Biochemist: The target is a lipoyl-binding domain-containing protein: MKKQYDFKNDRFYNSNHLWMEKDESGKVTVGMDELGLDSLGELAYLTLPGVGTPVEMGKPMGSMEAAKMTGELCAPVSGIVIEKNDAVLQNPLLVNEEPYDKGWLVKIKPTNWEEESVSMVSGDNLAPWIEAEIERFETKGILD

The starting design is an 83-residue minibinder: SELDELIRRAGLREPPPPDPAEAERRVVDALLELFGGGSFSPREERRARRFARVALEIAANHRDDPAFLRRRIGALLAVFLRR

Backbone model:
Amino acid sequence: MKKQYDFKNDRFYNSNHLWMEKDESGKVTVGMDELGLDSLGELAYLTLPGVGTPVEMGKPMGSMEAAKMTGELCAPVSGIVIEKNDAVLQNPLLVNEEPYDKGWLVKIKPTNWEEESVSMVSGDNLAPWIEAEIERFETKGILD
Amino acid sequence: SELDELIRRAGLREPPPPDPAEAERRVVDALLELFGGGSFSPREERRARRFARVALEIAANHRDDPAFLRRRIGALLAVFLRR
């Protein structure tokens, strides 16, 4: 039947299909959304930056190997890594199983959130953006 | 082990054939011979070809470290065998 993906309304997304959830202290939790994960398949191997690592939006901060492809994990925001999820390093499939909860990747203290968040998708823009992204991925033949 | 046989039969420690389709076919044939139980359905064939493409990329990046290559292919194989 038609593919449907769950997207949470309470966070931001980027074109690489990473979600970002910013808390009241300004800390940003980063994970992968369901559409990005469907294009990758089941994760077999994952690397994440260590605590204290500076990252730059759009630059590699880790790597992924999955059933359908390999890829770089690019930072969705610039900042300093303040936590990494050792559970997904020990069990990468957790990212696929609980992408919005236990499958988070890193937490970043952002250094340029106000400027960088302008390019992110959230709120009322989300539904039309999701529809366009599904069509884009289907046209490329990335989805099963 | 079956992992070691897969790596050997697929030639993952050596430079692949120049033709990407031939390189992919060698990996798929090794998977079929070791794990296929006679033949692959069309869906299993698609999964095997995807495995082959990823395995060849891992090998291209890590051929100079055989133990590391083995661990990465082993992790990928575990995913493949889960269905």

How does it sit on the target?

Structural biologist: It docks through helices 3 and 4. On helix 3, Arg50 pairs with target Asp144 and lies against target Lys68, Val54 touches target Lys68 and Met69, Glu57 hydrogen-bonds to target Thr70, and Ile58 meets target Glu65. On helix 4, Arg72 rests on target Tyr45 and forms a salt bridge with target Glu65, while Ala75 and Val79 cover target Ala44. Just beyond, binder Arg82 reaches target Leu93. All structures and binding changes here come from a model's predictions, not from measurements.

Biochemist: What happens in the first round, with R72V and A75I?

Structural biologist: The pair is computed to be strongly unfavorable, and no reliable binding pose emerges. Valine cannot reproduce the salt bridge to target Glu65, and isoleucine may crowd target Ala44. Either substitution could be responsible.

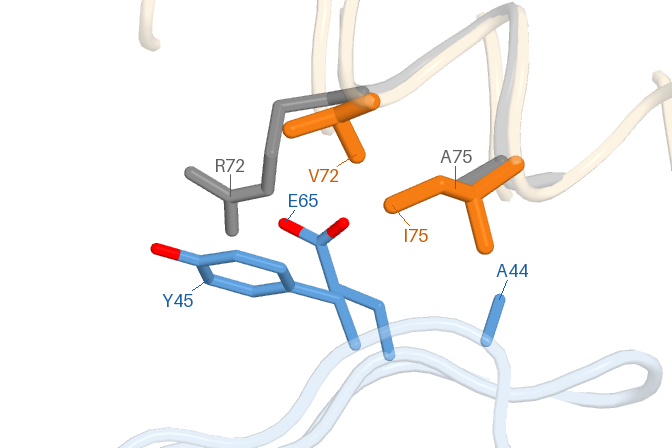
R72V and A75I, overlaid on the earlier pose, with old side chains gray, new ones orange, and target Ala44, Tyr45 and Glu65 blue. The close-ups each come from a single predicted structure, whose polar contacts are dashed; the text follows the consensus of the predictions, so the two can differ.

Biochemist: What about R50K with R82Y?

Structural biologist: These are heavily disfavored by the calculation, which cannot place the binder with confidence. Lysine keeps the charge near target Lys68 and Asp144 but has less reach, while tyrosine puts a rigid ring where a flexible chain meets target Leu93. Their effects cannot be separated.

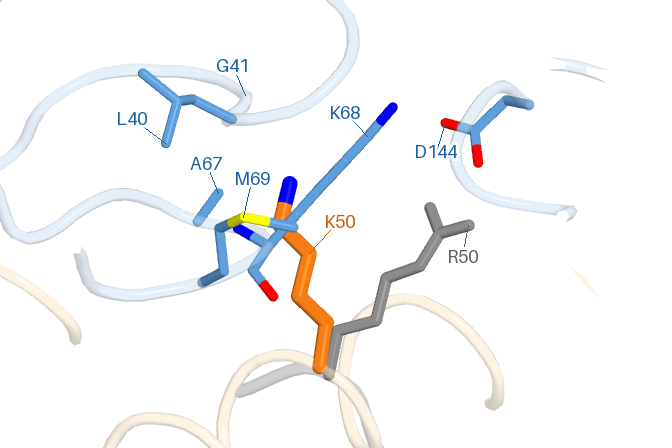
R50K, overlaid on the earlier pose, near target Lys68, Met69 and Asp144.

Biochemist: And V54L together with A75T?

Structural biologist: That combination is computed to be very unfavorable, again without a dependable pose. Both side chains grow, one beside target Lys68 and Met69, the other beside target Ala44, so crowding is plausible. Threonine also suits a helix less well than alanine.

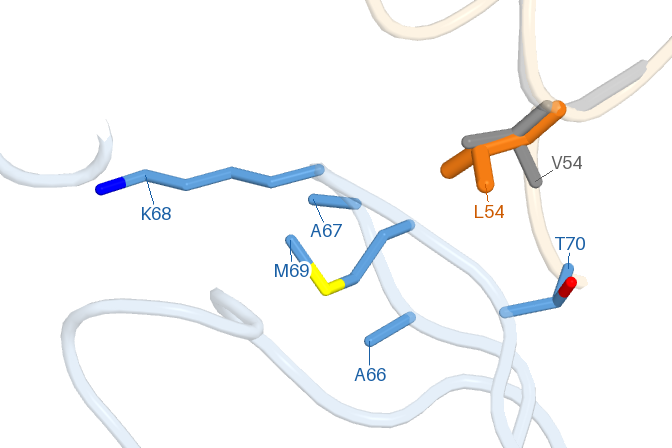
V54L, superimposed on the earlier pose, beside target Lys68, Met69 and Thr70.

Biochemist: How does E57S fare?

Structural biologist: It is sharply disfavored, leaving the starting design as the current lead. The docking becomes uncertain. Serine can form hydrogen bonds, but it is probably too short to reach target Thr70 and lie against it as glutamate does.

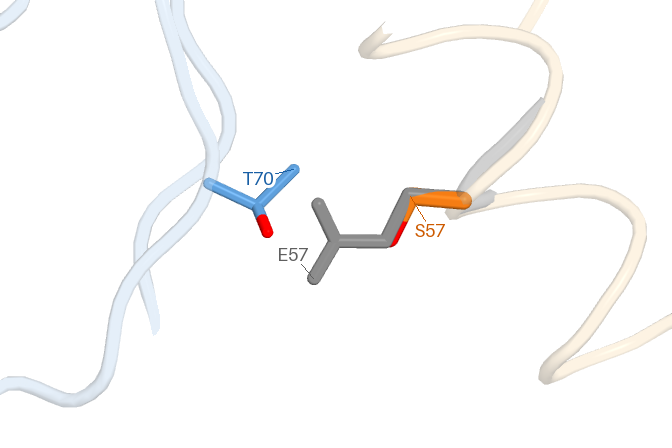
E57S, placed on the earlier pose, with target Thr70.

Biochemist: What does V79L do on helix 4?

Structural biologist: It is computed to be roughly neutral and is not kept. Leucine retains valine's contacts with target Glu42 and Ala44 and adds target Leu93, but binder Ala75 loses its contact with target Ala44. The gain and loss may cancel.

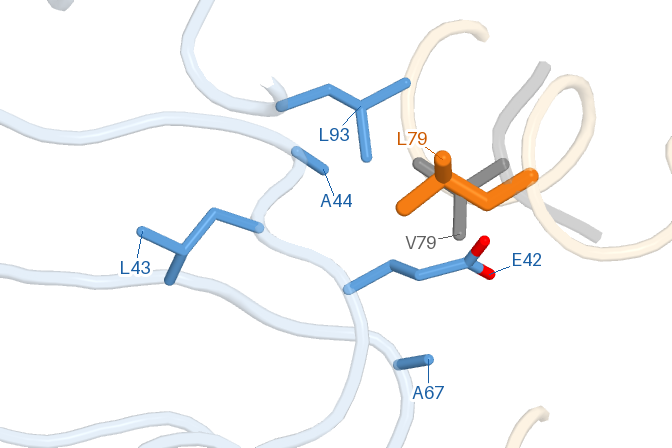
V79L among target Glu42, Ala44 and Leu93.

Biochemist: And N61R, on helix 3?

Structural biologist: The calculation strongly favors it, and this variant becomes the current lead. Asparagine makes no consistent contact with the target, whereas arginine hydrogen-bonds to target Thr70. The longer side chain apparently spans the gap, and its positive charge may suit nearby target Glu65.

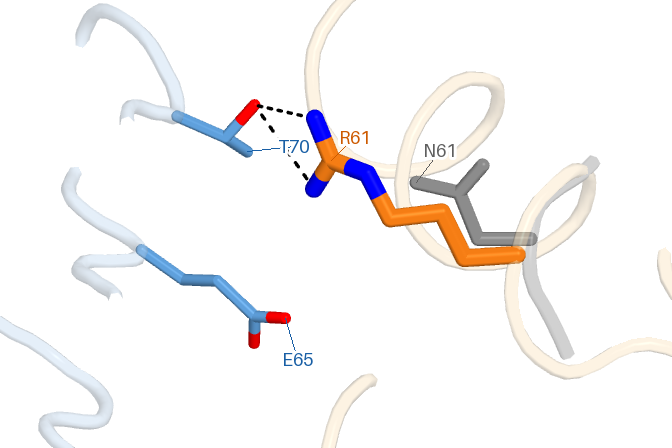
N61R with target Glu65 and Thr70.

Biochemist: What if that position then takes glutamine, R61Q?

Structural biologist: That is computed to be unfavorable, so the binder keeps Arg61. The hydrogen bond to target Thr70 disappears, and nothing lasting replaces it. With both neutral amides falling short, polarity alone seems insufficient without arginine's length or charge.

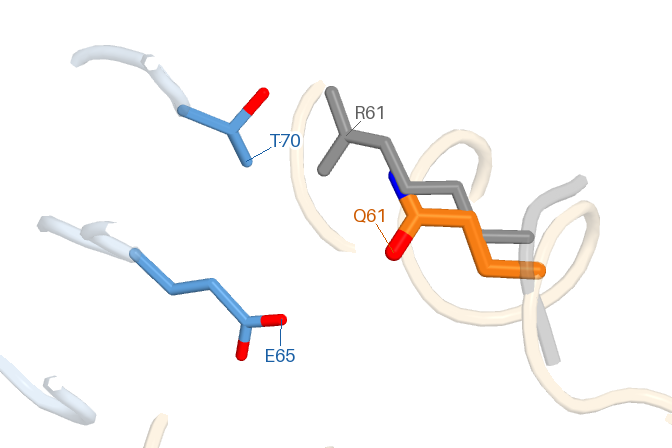
R61Q beside target Glu65 and Thr70.

Biochemist: How does the round with E14D and E57D turn out?

Structural biologist: The pair is disfavored by the calculation and dropped. Binder position 14, in a loop, has no stable target contact with either residue. Binder Asp57 keeps the hydrogen bond to target Thr70 and also nestles against it. Elsewhere, binder Val54 loses target Lys68 while binder Val79 gains target Ala67. The shorter acid may shift the docking, but these contacts do not clearly explain the decline or assign it to either substitution.

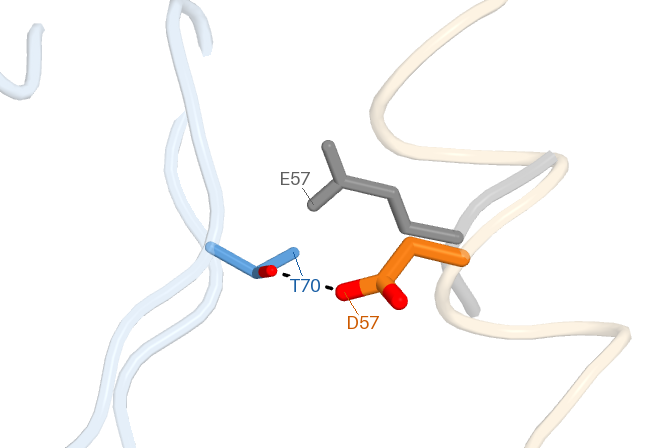
E57D next to target Thr70.

Biochemist: What comes of A75L and L76K?

Structural biologist: Together they are computed to be highly unfavorable, with no trustworthy pose. Leucine may be too large against target Ala44. Binder Leu76 only grazes target Ala44, Ala66 and Ala67, but lysine there would bring a charge into nonpolar surroundings. Either could disrupt the fit.

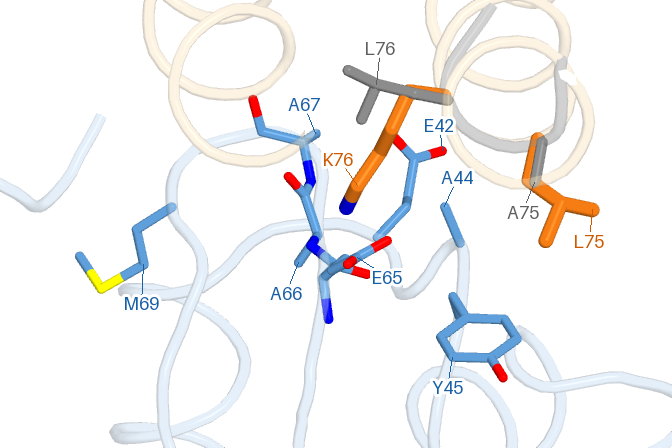
A75L and L76K, overlaid on the earlier pose, near target Ala44, Ala66 and Ala67.

Biochemist: What about reversing a charge with R50D?

Structural biologist: This substitution is favored by the calculation and joins the current lead. Aspartate gives up the salt bridge to target Asp144 but stays against target Lys68, and binder Val79 picks up target Ala67. Relieving the repulsion between neighboring positive charges probably outweighs the lost bridge.

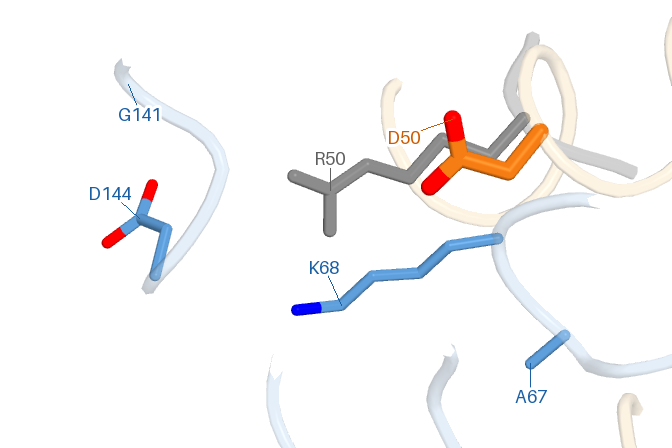
R50D with target Ala67, Lys68 and Asp144.

Biochemist: And R46K, a turn earlier on that helix?

Structural biologist: The computed result is essentially unchanged, so the current lead stands. Arginine only brushes target Asp144, whereas lysine forms a salt bridge with it. That residue ends the target chain, where mobility and exposure to water may make an ion pair worth little.

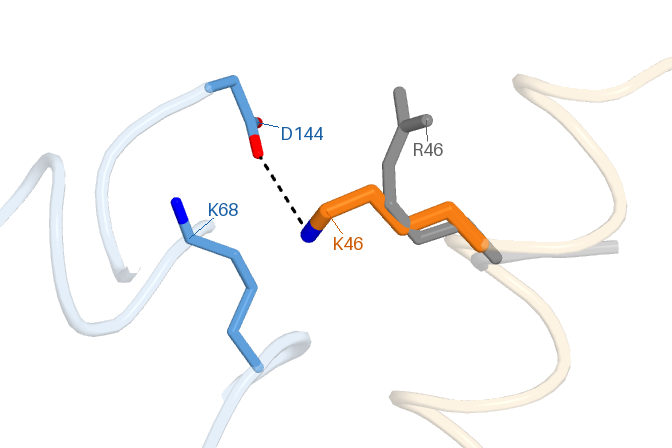
R46K near target Lys68 and Asp144.

Biochemist: How does R72D compare?

Structural biologist: It is computed to be severely unfavorable, and the model finds no convincing placement. Aspartate would face target Glu65 with a like charge in place of a salt bridge, and it offers little surface to cover target Tyr45.

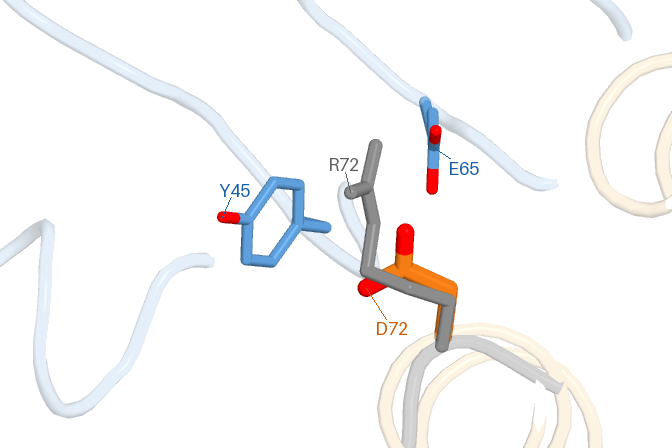
R72D, superimposed on the earlier pose, with target Tyr45 and Glu65.

Biochemist: And an aromatic residue there, R72Y?

Structural biologist: That is also strongly disfavored. Tyrosine still lies against target Tyr45 but loses the salt bridge to target Glu65. The interface rearranges: binder Arg71 and Ala75 meet target Tyr45, binder Leu76 gains a backbone hydrogen bond with target Glu65, and binder Glu57 loses its hydrogen bond to target Thr70. The new contacts apparently cannot make up for the lost polar ones.

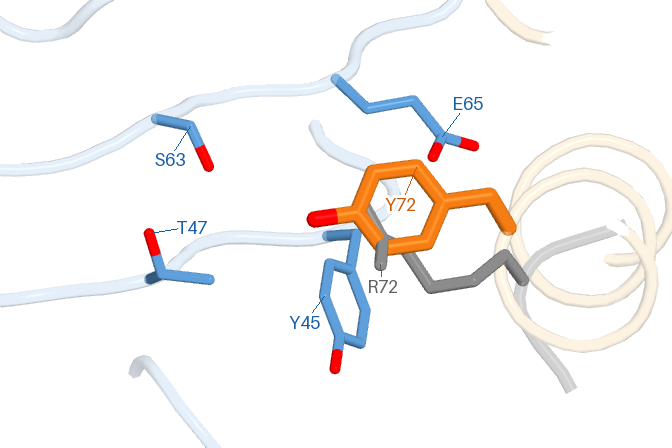
R72Y among target Tyr45, Thr47, Ser63 and Glu65.

Biochemist: What does R53W do on helix 3?

Structural biologist: It is computed to be unfavorable and is not retained. Arginine donates a hydrogen bond to the backbone of target Lys68, while tryptophan hardly reaches that residue. A flexible donor seems more useful here than a large ring.

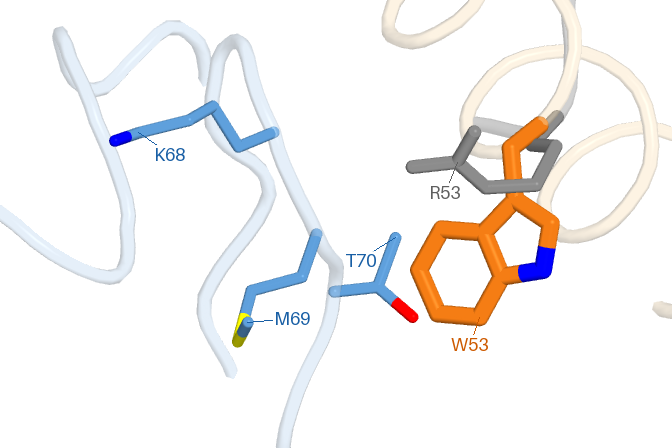
R53W beside target Lys68, Met69 and Thr70.

Biochemist: How about R72F with L76F?

Structural biologist: The calculation disfavors them by a wide margin and leaves the pose unresolved. Phenylalanine at binder position 72 cannot pair with target Glu65, and at 76 it may overfill the space where leucine skims target Ala44 and Ala66. This round cannot apportion the damage.

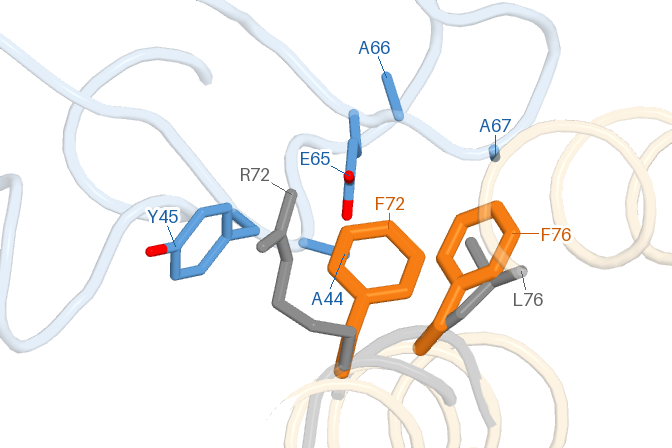
R72F and L76F, placed on the earlier pose, near target Ala44, Tyr45, Glu65 and Ala66.

Biochemist: And R46K combined with F68E?

Structural biologist: The combination is computed to be favorable, and both substitutions are kept. Binder Lys46 again turns a glancing contact with target Asp144 into a salt bridge. Binder position 68, on helix 4, only grazes target Tyr45 as either phenylalanine or glutamate. Since R46K alone is neutral, F68E appears to matter, by itself or together with it, though the contacts do not show why.

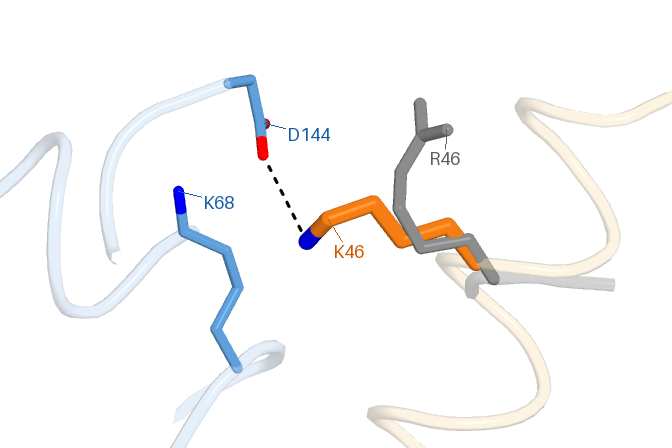
R46K with target Lys68 and Asp144.

Biochemist: Which design ranks highest overall?

Structural biologist: The one carrying R46K, R50D, N61R and F68E: SELDELIRRAGLREPPPPDPAEAERRVVDALLELFGGGSFSPREEKRARDFARVALEIAARHRDDPAELRRRIGALLAVFLRR

It is strongly favored over the start, and its interface is predicted with confidence. In this model, binder Arg61 also forms a salt bridge with target Glu65, and binder Arg47 forms one with target Glu42.

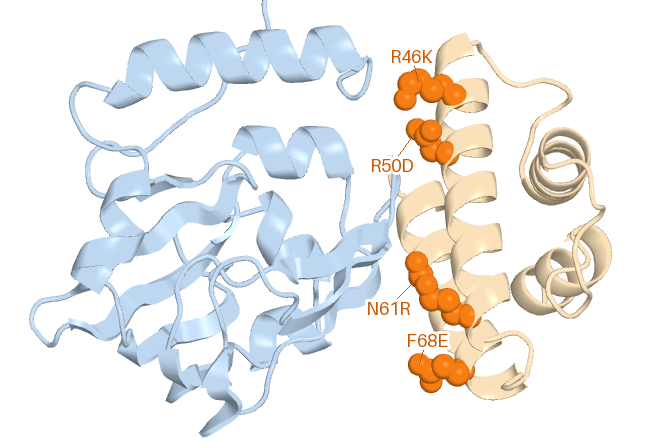
The final complex, with the target pale blue, the binder pale orange, and side chains that differ from the start as orange spheres.

Biochemist: So what does this target want from a binder?

Structural biologist: The predictions favor long, charged side chains around target Glu65 and Thr70. Binder Arg72 pairs with the first, binder Glu57 hydrogen-bonds to the second, and binder Arg61 reaches both. Near target Lys68, they favor an acid at binder position 50 and arginine at 53 to engage the target backbone. Binder Lys46 and Glu68 are favored together, for less certain reasons.

The nonpolar contacts appear best served by modest side chains: binder Val54 against target Met69, and binder Ala75 and Val79 over target Ala44, with leucine tolerated at 79. Extra bulk at binder positions 54, 75 or 76, or a charge at 76, looks risky, although that evidence comes only from paired substitutions. The predictions argue most clearly against replacing binder Arg72, trimming binder Glu57 to serine, leaving a neutral amide at 61, or putting tryptophan at 53 or arginine at 50.